The target is an anti-sigma factor antagonist from a Rhodospirillales bacterium, and the sequence shown may be only one of its domains. The starting binder is a 68-residue helical miniprotein.

Target sequence: MDLPSETTGDIVIISPAGRIDHNSAEVFTDAIVSHVDNCAESNQKAIIDMSGVTYMSSVGLRALMIAAKRSKELDVQIVVAGMQPEMKEIFEISRFHLIFDTYASVFDATTELSQ

Starting binder: RDDEFVEKIKEMAKSFLELYKELTKEGKLSEEKKDILKDVMQMIADMMKYFGGDDDDELIKEFEELLQ

In silico complex, binder last:
């Protein structure tokens, strides 16, 4: 699984894609935590662009929680954007919006995180 | 010690539990969604224990009862 990212100013946009399941969750966890660590060192903020994610299992959701804890420890702002309708439903039912600020699009998230 | 993060996890857990019971009682969940929600329930229970929950915590006990 590729975890592409791009940087705009002090914002890193991390764009997972496809299915995040048992086979990809370890790679996803390592990559997202590495991005949080890098953001801390570079005084950057992070957006997780979920628009390419079609499925996320409980291990994928656990990876997001690990990233949230790490971001809190390092004082890195991390938000979620662009969830597909089925993923958005899972986030609502799981109440993940209590942990992550969420945005309808990367554009909205970028606007909020910018000066 | 008493992080806002831990309080948010507990708030998430309480809100999830109420919704899950309501949806299950009404019979409005597909089997696929029920499986996903049970996986999420296990994750929440584990996170409550990991971040500061006691096994005797009433909320954790209720999650574990439902996971049986």
């Amino acid at each position: 699984m590729d975890l592409p990212s791009e940087t705009t100013g002090d914002i890193v946009i991390i764009s997972p894609a496809g299915r995040i399941d048992h086979n990809s969750a370890e790679v996803f966890t390592d990559a997202i935590v590495s991005h949080v660590d890098n953001c801390a060192e570079s005084n950057q903020k992070a957006i997780i662009d979920m628009s390419g994610v079609t499925y996320m299992s409980s291990v994928g959701l656990r990876a997001l929680m690990i990233a949230a804890k790490r971001s809190k420890e390092l004082d890195v702002q991390i938000v979620v954007a662009g969830m597909q309708p089925e993923m958005k439903e899972i986030f609502e039912i799981s109440r993940f919006h209590l942990i992550f600020d969420t945005y309808a699009s990367v554009f909205d998230a970028t606007t909020e995180l910018s000066q | 010690r008493d992080d806002e993060f831990v309080e948010k996890i507990k708030e998430m857990a309480k809100s999830f539990l109420e919704l899950y019971k309501e949806l299950t009682k009404e019979g409005k969940l597909s089997e696929e969604k029920k499986d996903i929600l049970k996986d999420v329930m296990q994750m929440i229970a584990d996170m409550m224990k990991y971040f500061g929950g006691d096994d005797d915590d009433e909320l954790i006990k209720e999650f574990e009862e439902l996971l049986q």

Two binder helices do the work. On helix 1, F5 lies against target A68 and K69, I9 against M65, and M12 against M65, R95, F96 and I99. Further along, S15 hydrogen-bonds to target R95, while F16 and L19 cover the I93 region. On helix 2, K33 forms a salt bridge with target E89, I36 and L37 rest on I90 and I93, and V40 touches S94. M43 then meets R62 and F96, D46 pairs with R62, M47 sits on M65, and F51 reaches K69. The target surface is thus a greasy strip edged with charge.

Every structure and every binding effect described here is a computer prediction; nothing has been measured at the bench.

## Variant 1: F51W

The single swap F51W, near the end of binder helix 2, raises predicted affinity by a large margin. F51 touches only target K69; W51 covers both I66 and K69. The likely reason is size: the larger aromatic ring buries more of the target's surface. W51 joins the parent sequence.

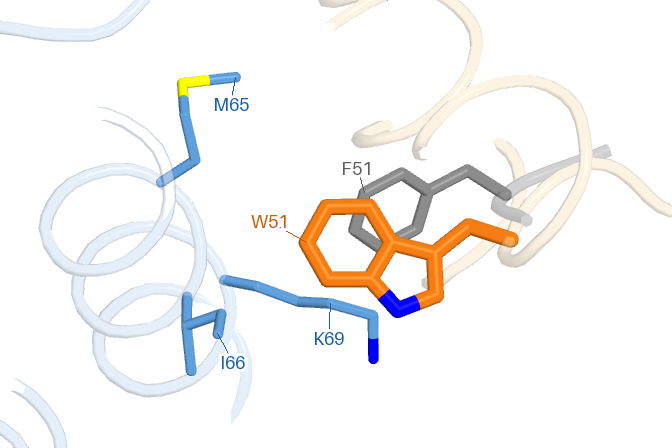
Close-up of F51W, with the old side chain in gray, the new one in orange and target residues M65, I66 and K69 in blue. Dashes in these pictures mark polar contacts in a single prediction; the discussion ignores those that don't recur across predictions.

## Variant 2: K8A/M12Q/F63M

This variant makes three swaps, K8A and M12Q on helix 1 and F63M on helix 3, and it ranks plainly higher than the parent sequence. K8 sits near target K72, a like charge that A8 removes. M12 has broad contacts, including M65 and F96; Q12 gives up those two but hydrogen-bonds to the backbone of target S94 and keeps R95 and I99. Position 63 has no steady target contact either way. Charge relief and the new hydrogen bond may both help, but the swaps are not separated. All three carry forward.

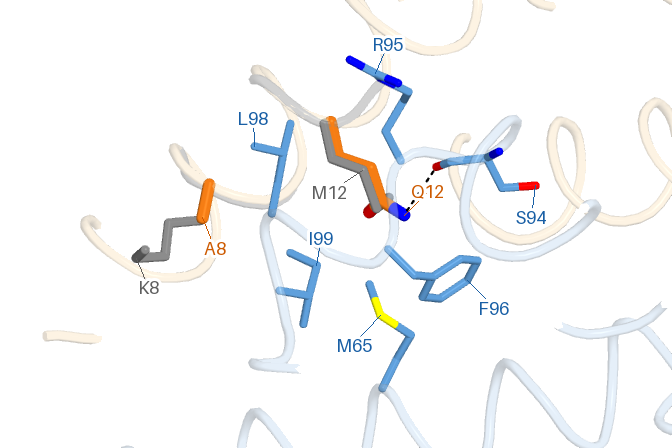
Close-up of M12Q and K8A, with target residues M65, S94, R95, F96, L98 and I99.

## Variant 3: F16V/L37Y/V40I

With F16V on helix 1 and L37Y and V40I on helix 2, predicted affinity falls steeply. V16 trades target I93 for R95, Y37 loses I90, and I40 leaves L61 and F96 for I93 and S94. Binder L19 and L23 also come away from I93. A plausible reading is that the smaller V16 and the more polar Y37 weaken the greasy contact around I93, though the shares cannot be divided. The parent sequence stands.

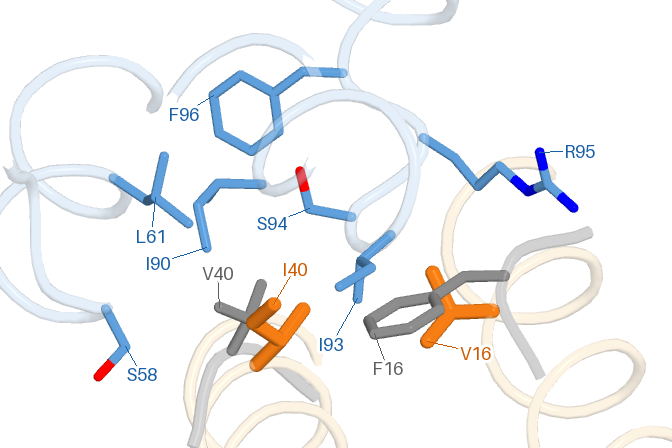
Close-up of V40I and F16V, with target residues S58, L61, I90, I93, S94, R95 and F96.

## Variant 4: K33E/L37I/D39W

Three helix 2 swaps, K33E, L37I and D39W, drop this variant far below the parent sequence. No reliable pose is predicted, so the new side chains' contacts cannot be read. In the parent, K33 pairs with target E89, L37 covers I90 and I93, and D39 only grazes S58. K33E would set a negative charge against E89, a probable contributor, but the other two swaps remain possible causes. None is kept.

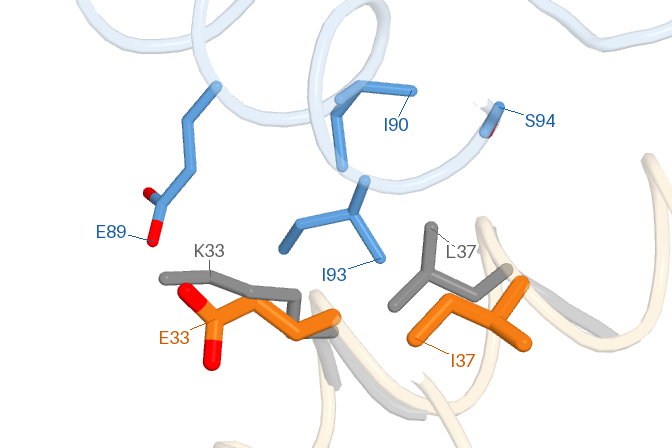
Close-up of K33E and L37I, with the variant laid onto the earlier design's pose and target residues E89, I90, I93 and S94.

## Variant 5: L37Y

Tested alone, L37Y ranks lower than the parent sequence, by a plain margin. L37 sits on target I90 and I93; Y37 holds only I93. Nearby, binder F16 loses S94, and L19 and L23 lose I93. New contacts from V40 and M43, and a salt bridge from D46 to target R62, do not make up for this. Tyrosine's polar hydroxyl probably suits this greasy patch less well than leucine. L37 stays.

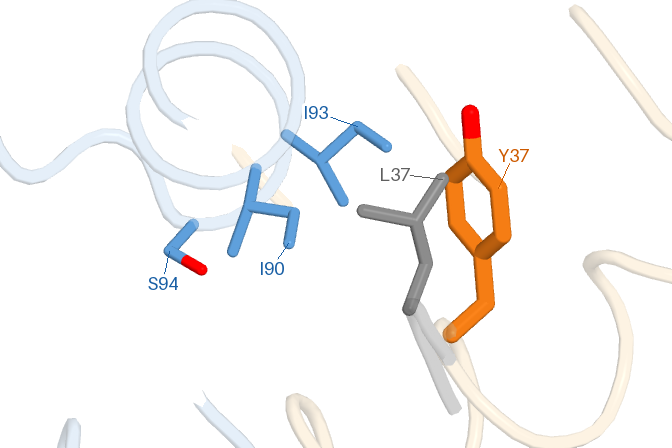
Close-up of L37Y, with target residues I90, I93 and S94.

## Variant 6: R1K

Swapping R1 for lysine at the binder's first residue leaves predicted affinity about level. R1 lies against target E73, while K1 makes no steady contact. The positive charge is retained, and the lost contact seems to be worth little. With no gain to bank, R1 remains in the parent sequence.

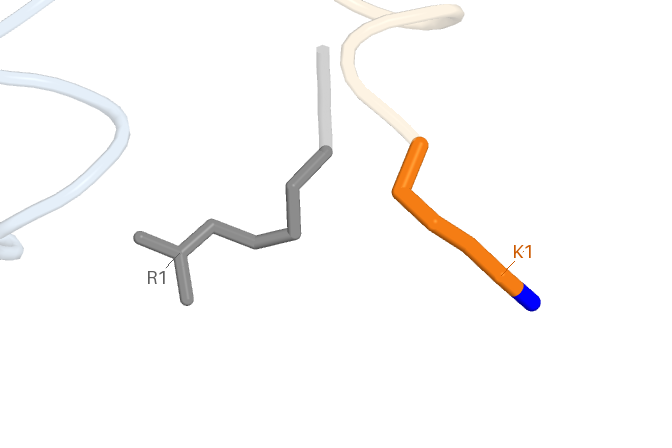
Close-up of R1K, with the old binder laid onto the new pose and no target residue close enough to be drawn.

## Variant 7: F16V/L19S/L37Y

This variant joins F16V and L19S on helix 1 to L37Y on helix 2, and it ranks far lower. V16 and Y37 again lose target I93 and I90 respectively. S19 exchanges its contact with I93 for a hydrogen bond to R95. Together the swaps strip greasy surface from the I90 and I93 region, which probably outweighs the added polar contact. The parent sequence is unchanged.

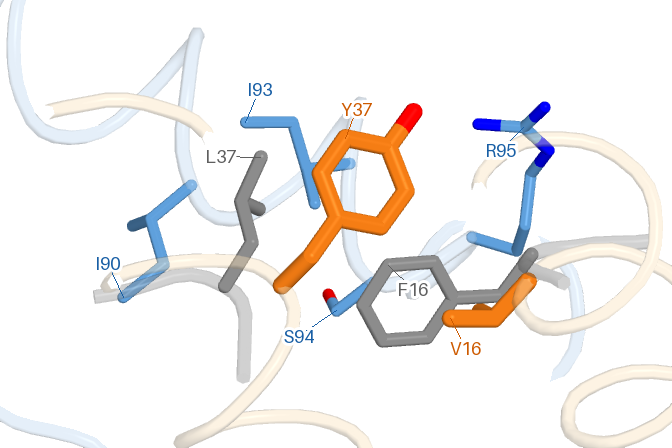
Close-up of F16V and L37Y, with target residues I90, I93, S94 and R95.

## Variant 8: Q12E

Q12E, a lone swap in the middle of helix 1, lowers predicted affinity. E12 touches target R95, F96, L98 and I99, more of the surface than Q12 does, yet the hydrogen bond to the S94 backbone is gone. Losing that bond is the likeliest cost. The negative charge lies near R95, but no salt bridge is predicted. Q12 is retained.

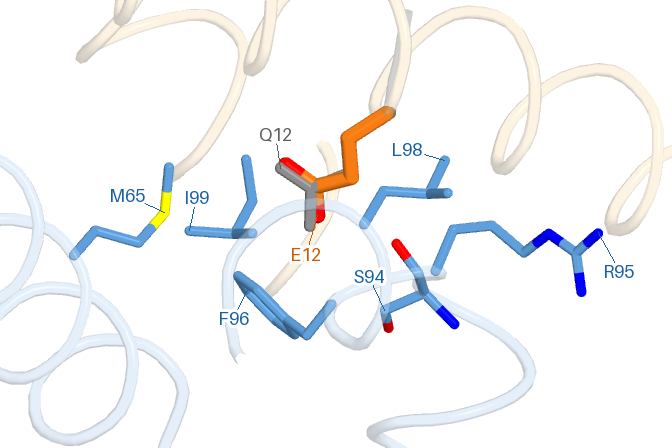
Close-up of Q12E, with target residues M65, S94, R95, F96, L98 and I99.

## Variant 9: F5E/I9G/D39E

F5E and I9G on helix 1, with D39E on helix 2, send predicted affinity sharply down, and the model settles on no dependable pose. In the parent sequence, F5 covers target A68 and K69, and I9 covers M65. The swaps replace one greasy side chain with a charged one and remove the other entirely, so lost hydrophobic contact is a fair inference. The blame cannot be split, and all three are dropped.

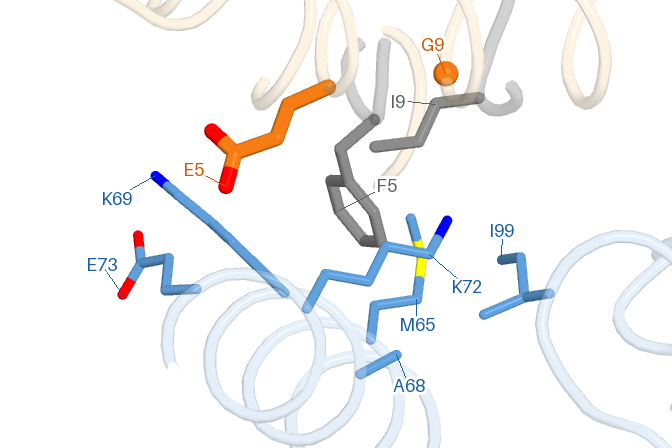
Close-up of F5E and I9G, with target residues M65, A68, K69, K72, E73 and I99.

## Variant 10: F5V/F16W/D39E

Here F5V and F16W change helix 1 and D39E changes helix 2; the variant ranks far lower. Once more the predicted pose is too uncertain to interpret. The parent's F5 rests on target A68 and K69, and its F16 on I93 and S94. V5 is smaller and W16 larger, so either could upset the fit, but nothing here tells them apart. The parent sequence stays.

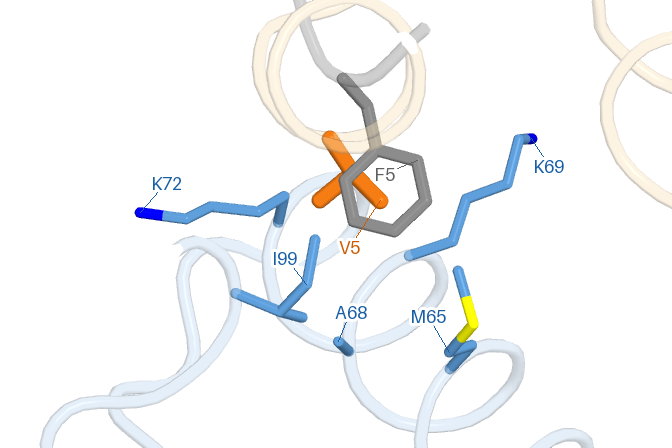
Close-up of F5V, with target residues M65, A68, K69, K72 and I99.

## Variant 11: R1S/I9L/F16V

R1S, I9L and F16V, all toward the binder's front end, together bring a plain fall in predicted affinity. S1 gives up target E73 but gains a backbone-to-backbone hydrogen bond with K72. L9 makes only marginal contact with M65 and I99, and V16 loses I93 while touching S94 and R95. The smaller V16 may account for part of the fall, as L23 also leaves I93. None of the swaps is kept.

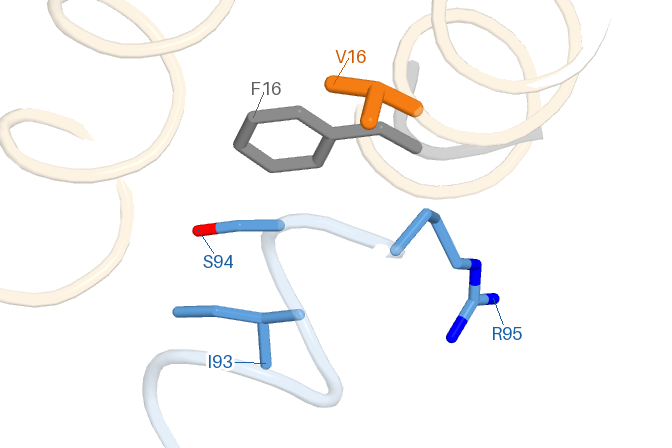
Close-up of F16V, with target residues I93, S94 and R95.

## Variant 12: R1F/L37I/D39F

R1F at the front end, with L37I and D39F on helix 2, puts this variant far below the parent sequence. No trustworthy pose emerges. The parent's R1 touches target E73, its L37 holds I90 and I93, and its D39 skims S58. Two charged residues become greasy aromatics, but the contacts do not show which swap does the harm. All three are set aside.

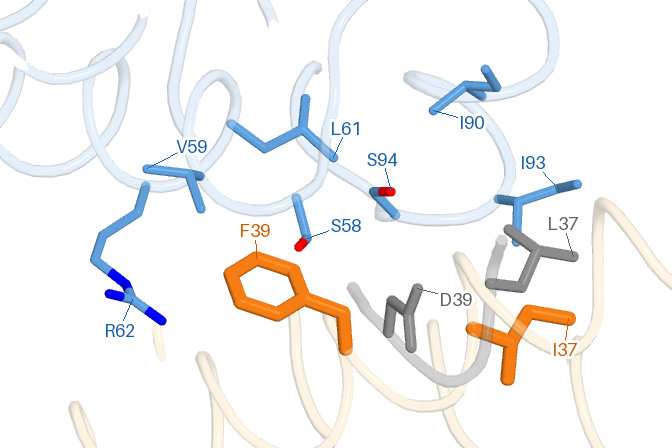
Close-up of D39F and L37I, with target residues S58, V59, L61, R62, I90, I93 and S94.

## Variant 13: L23V

One swap, L23V on helix 1, and the variant ranks lower. L23 reaches target I93; V23 makes no steady contact, and binder V40 also loses L61. The shorter side chain probably cannot fill the same space. L23 stays.

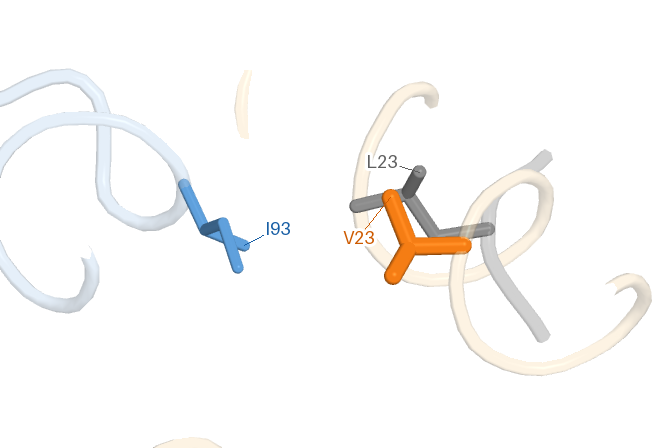
Close-up of L23V, with target residue I93.

## Variant 14: M43Y

M43Y on helix 2 costs predicted affinity, again by a plain margin. M43 lies on target L61 and R62; Y43 keeps R62 but exchanges L61 for S58. Binder I9 also shifts from M65 to I99. Giving up greasy contact with L61 is a reasonable, if partial, explanation. M43 remains.

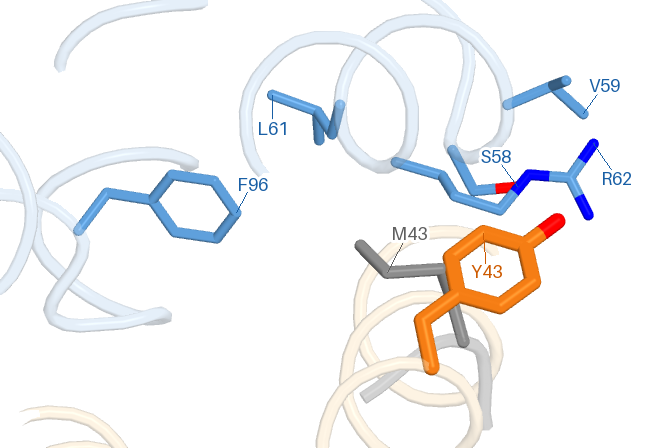
Close-up of M43Y, with target residues S58, V59, L61, R62 and F96.

## Variant 15: Q12A

Position 12 is tested alone again, as Q12A, and predicted affinity falls. A12 still touches target R95 and I99 and adds L98, but it cannot make the side-chain hydrogen bond to the S94 backbone. As with Q12E, that loss is the likely reason. Q12 holds its place.

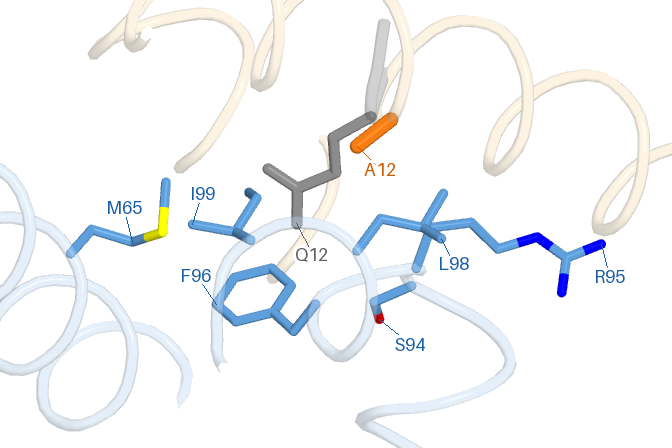
Close-up of Q12A, with target residues M65, S94, R95, F96, L98 and I99.

## Variant 16: L19Q

The swap L19Q on helix 1 makes next to no difference to the ranking. Q19 keeps L19's contact with target I93 and adds R95, including a hydrogen bond. The polar gain may simply offset the loss of greasy character. L19 stays in the parent sequence.

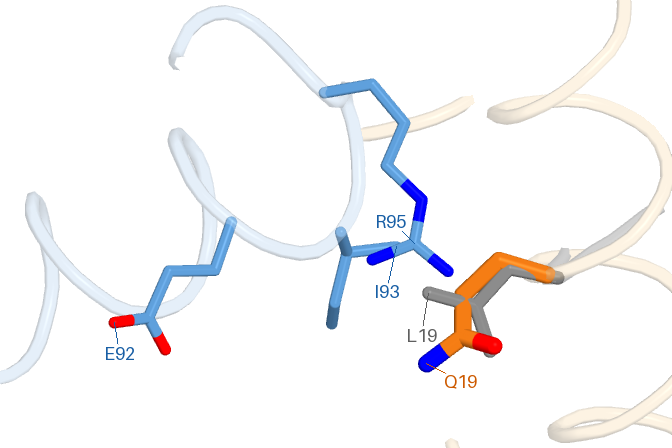
Close-up of L19Q, with target residues E92, I93 and R95.

## Variant 17: R1S/S15E/M47L

Combining R1S and S15E on the helix 1 side with M47L on helix 2 gives a clear rise in predicted affinity. S15 hydrogen-bonds to target R95; E15 forms a salt bridge with it and also touches L98. L47 spans R62 and M65, where M47 has only M65. S1 loses E73. Opposite charges at E15 and R95 offer the most natural explanation, but the swaps are not tested singly. All three enter the parent sequence.

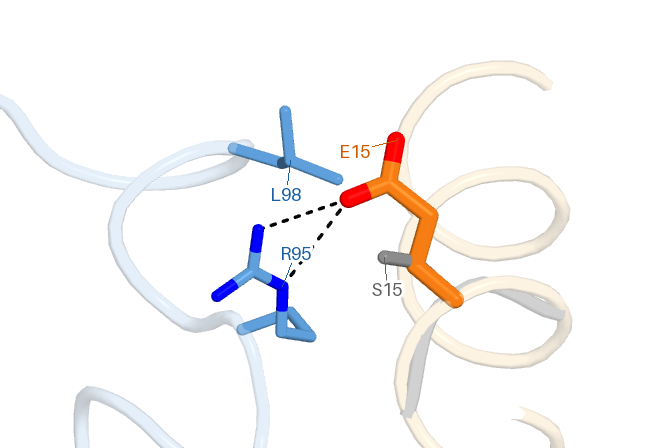
Close-up of S15E, with target residues R95 and L98.

## Variant 18: L37Y

L37Y returns, now on the updated parent sequence, and predicted affinity falls steeply. Y37 again keeps target I93 and loses I90, while L23 leaves I93 and F16 leaves S94. The polar hydroxyl in a greasy patch remains the probable problem. Why the drop is larger than before, the contacts do not say. L37 is kept.

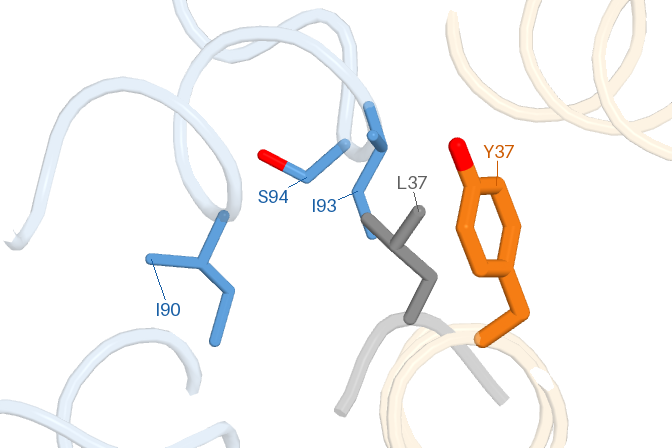
Close-up of L37Y, with target residues I90, I93 and S94.

## The best design and what the target wants

The best-ranked design is the parent sequence carrying R1S, K8A, M12Q, S15E, M47L, F51W and F63M. It ranks far above the starting binder.

Final binder: SDDEFVEAIKEQAKEFLELYKELTKEGKLSEEKKDILKDVMQMIADLMKYWGGDDDDELIKEMEELLQ

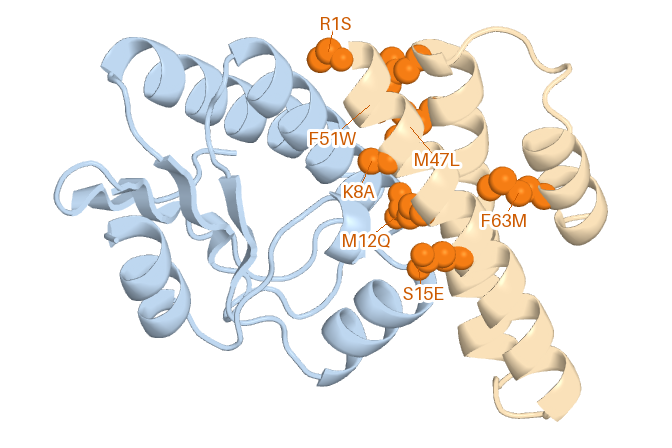
The whole final complex, with the target in pale blue, the binder in pale orange and the side chains that differ from the start as orange spheres.

The predictions favor a greasy core with a few well-placed polar contacts. Around target I90 and I93, they favor leucine at binder positions 37 and 23: L37Y falls both times it is tested alone, and so does L23V. Position 19 is more forgiving, since glutamine matches leucine there. F16 belongs to the same patch, but its replacements appear only in combinations, all of which fall.

At the other end, W51 is the best-supported swap, offering a broad aromatic face to I66 and K69. M43 is favored over tyrosine beside L61 and R62. F5 and I9 look worth keeping greasy and full-sized against A68, K69 and M65, though they too are changed only in company.

For polar contacts, Q12 is favored over both glutamate and alanine, consistent with its hydrogen bond to the S94 backbone. E15 facing R95 and K33 facing E89 match opposite charges, but neither position is tested alone.

What to avoid, on these predictions, is polarity or lost bulk in the I90 and I93 patch and, more tentatively, like charges near K72 or E89. Changes at D39 occur only in combinations that fall steeply, so that position remains an open question. R1 tolerates lysine and seems to matter little.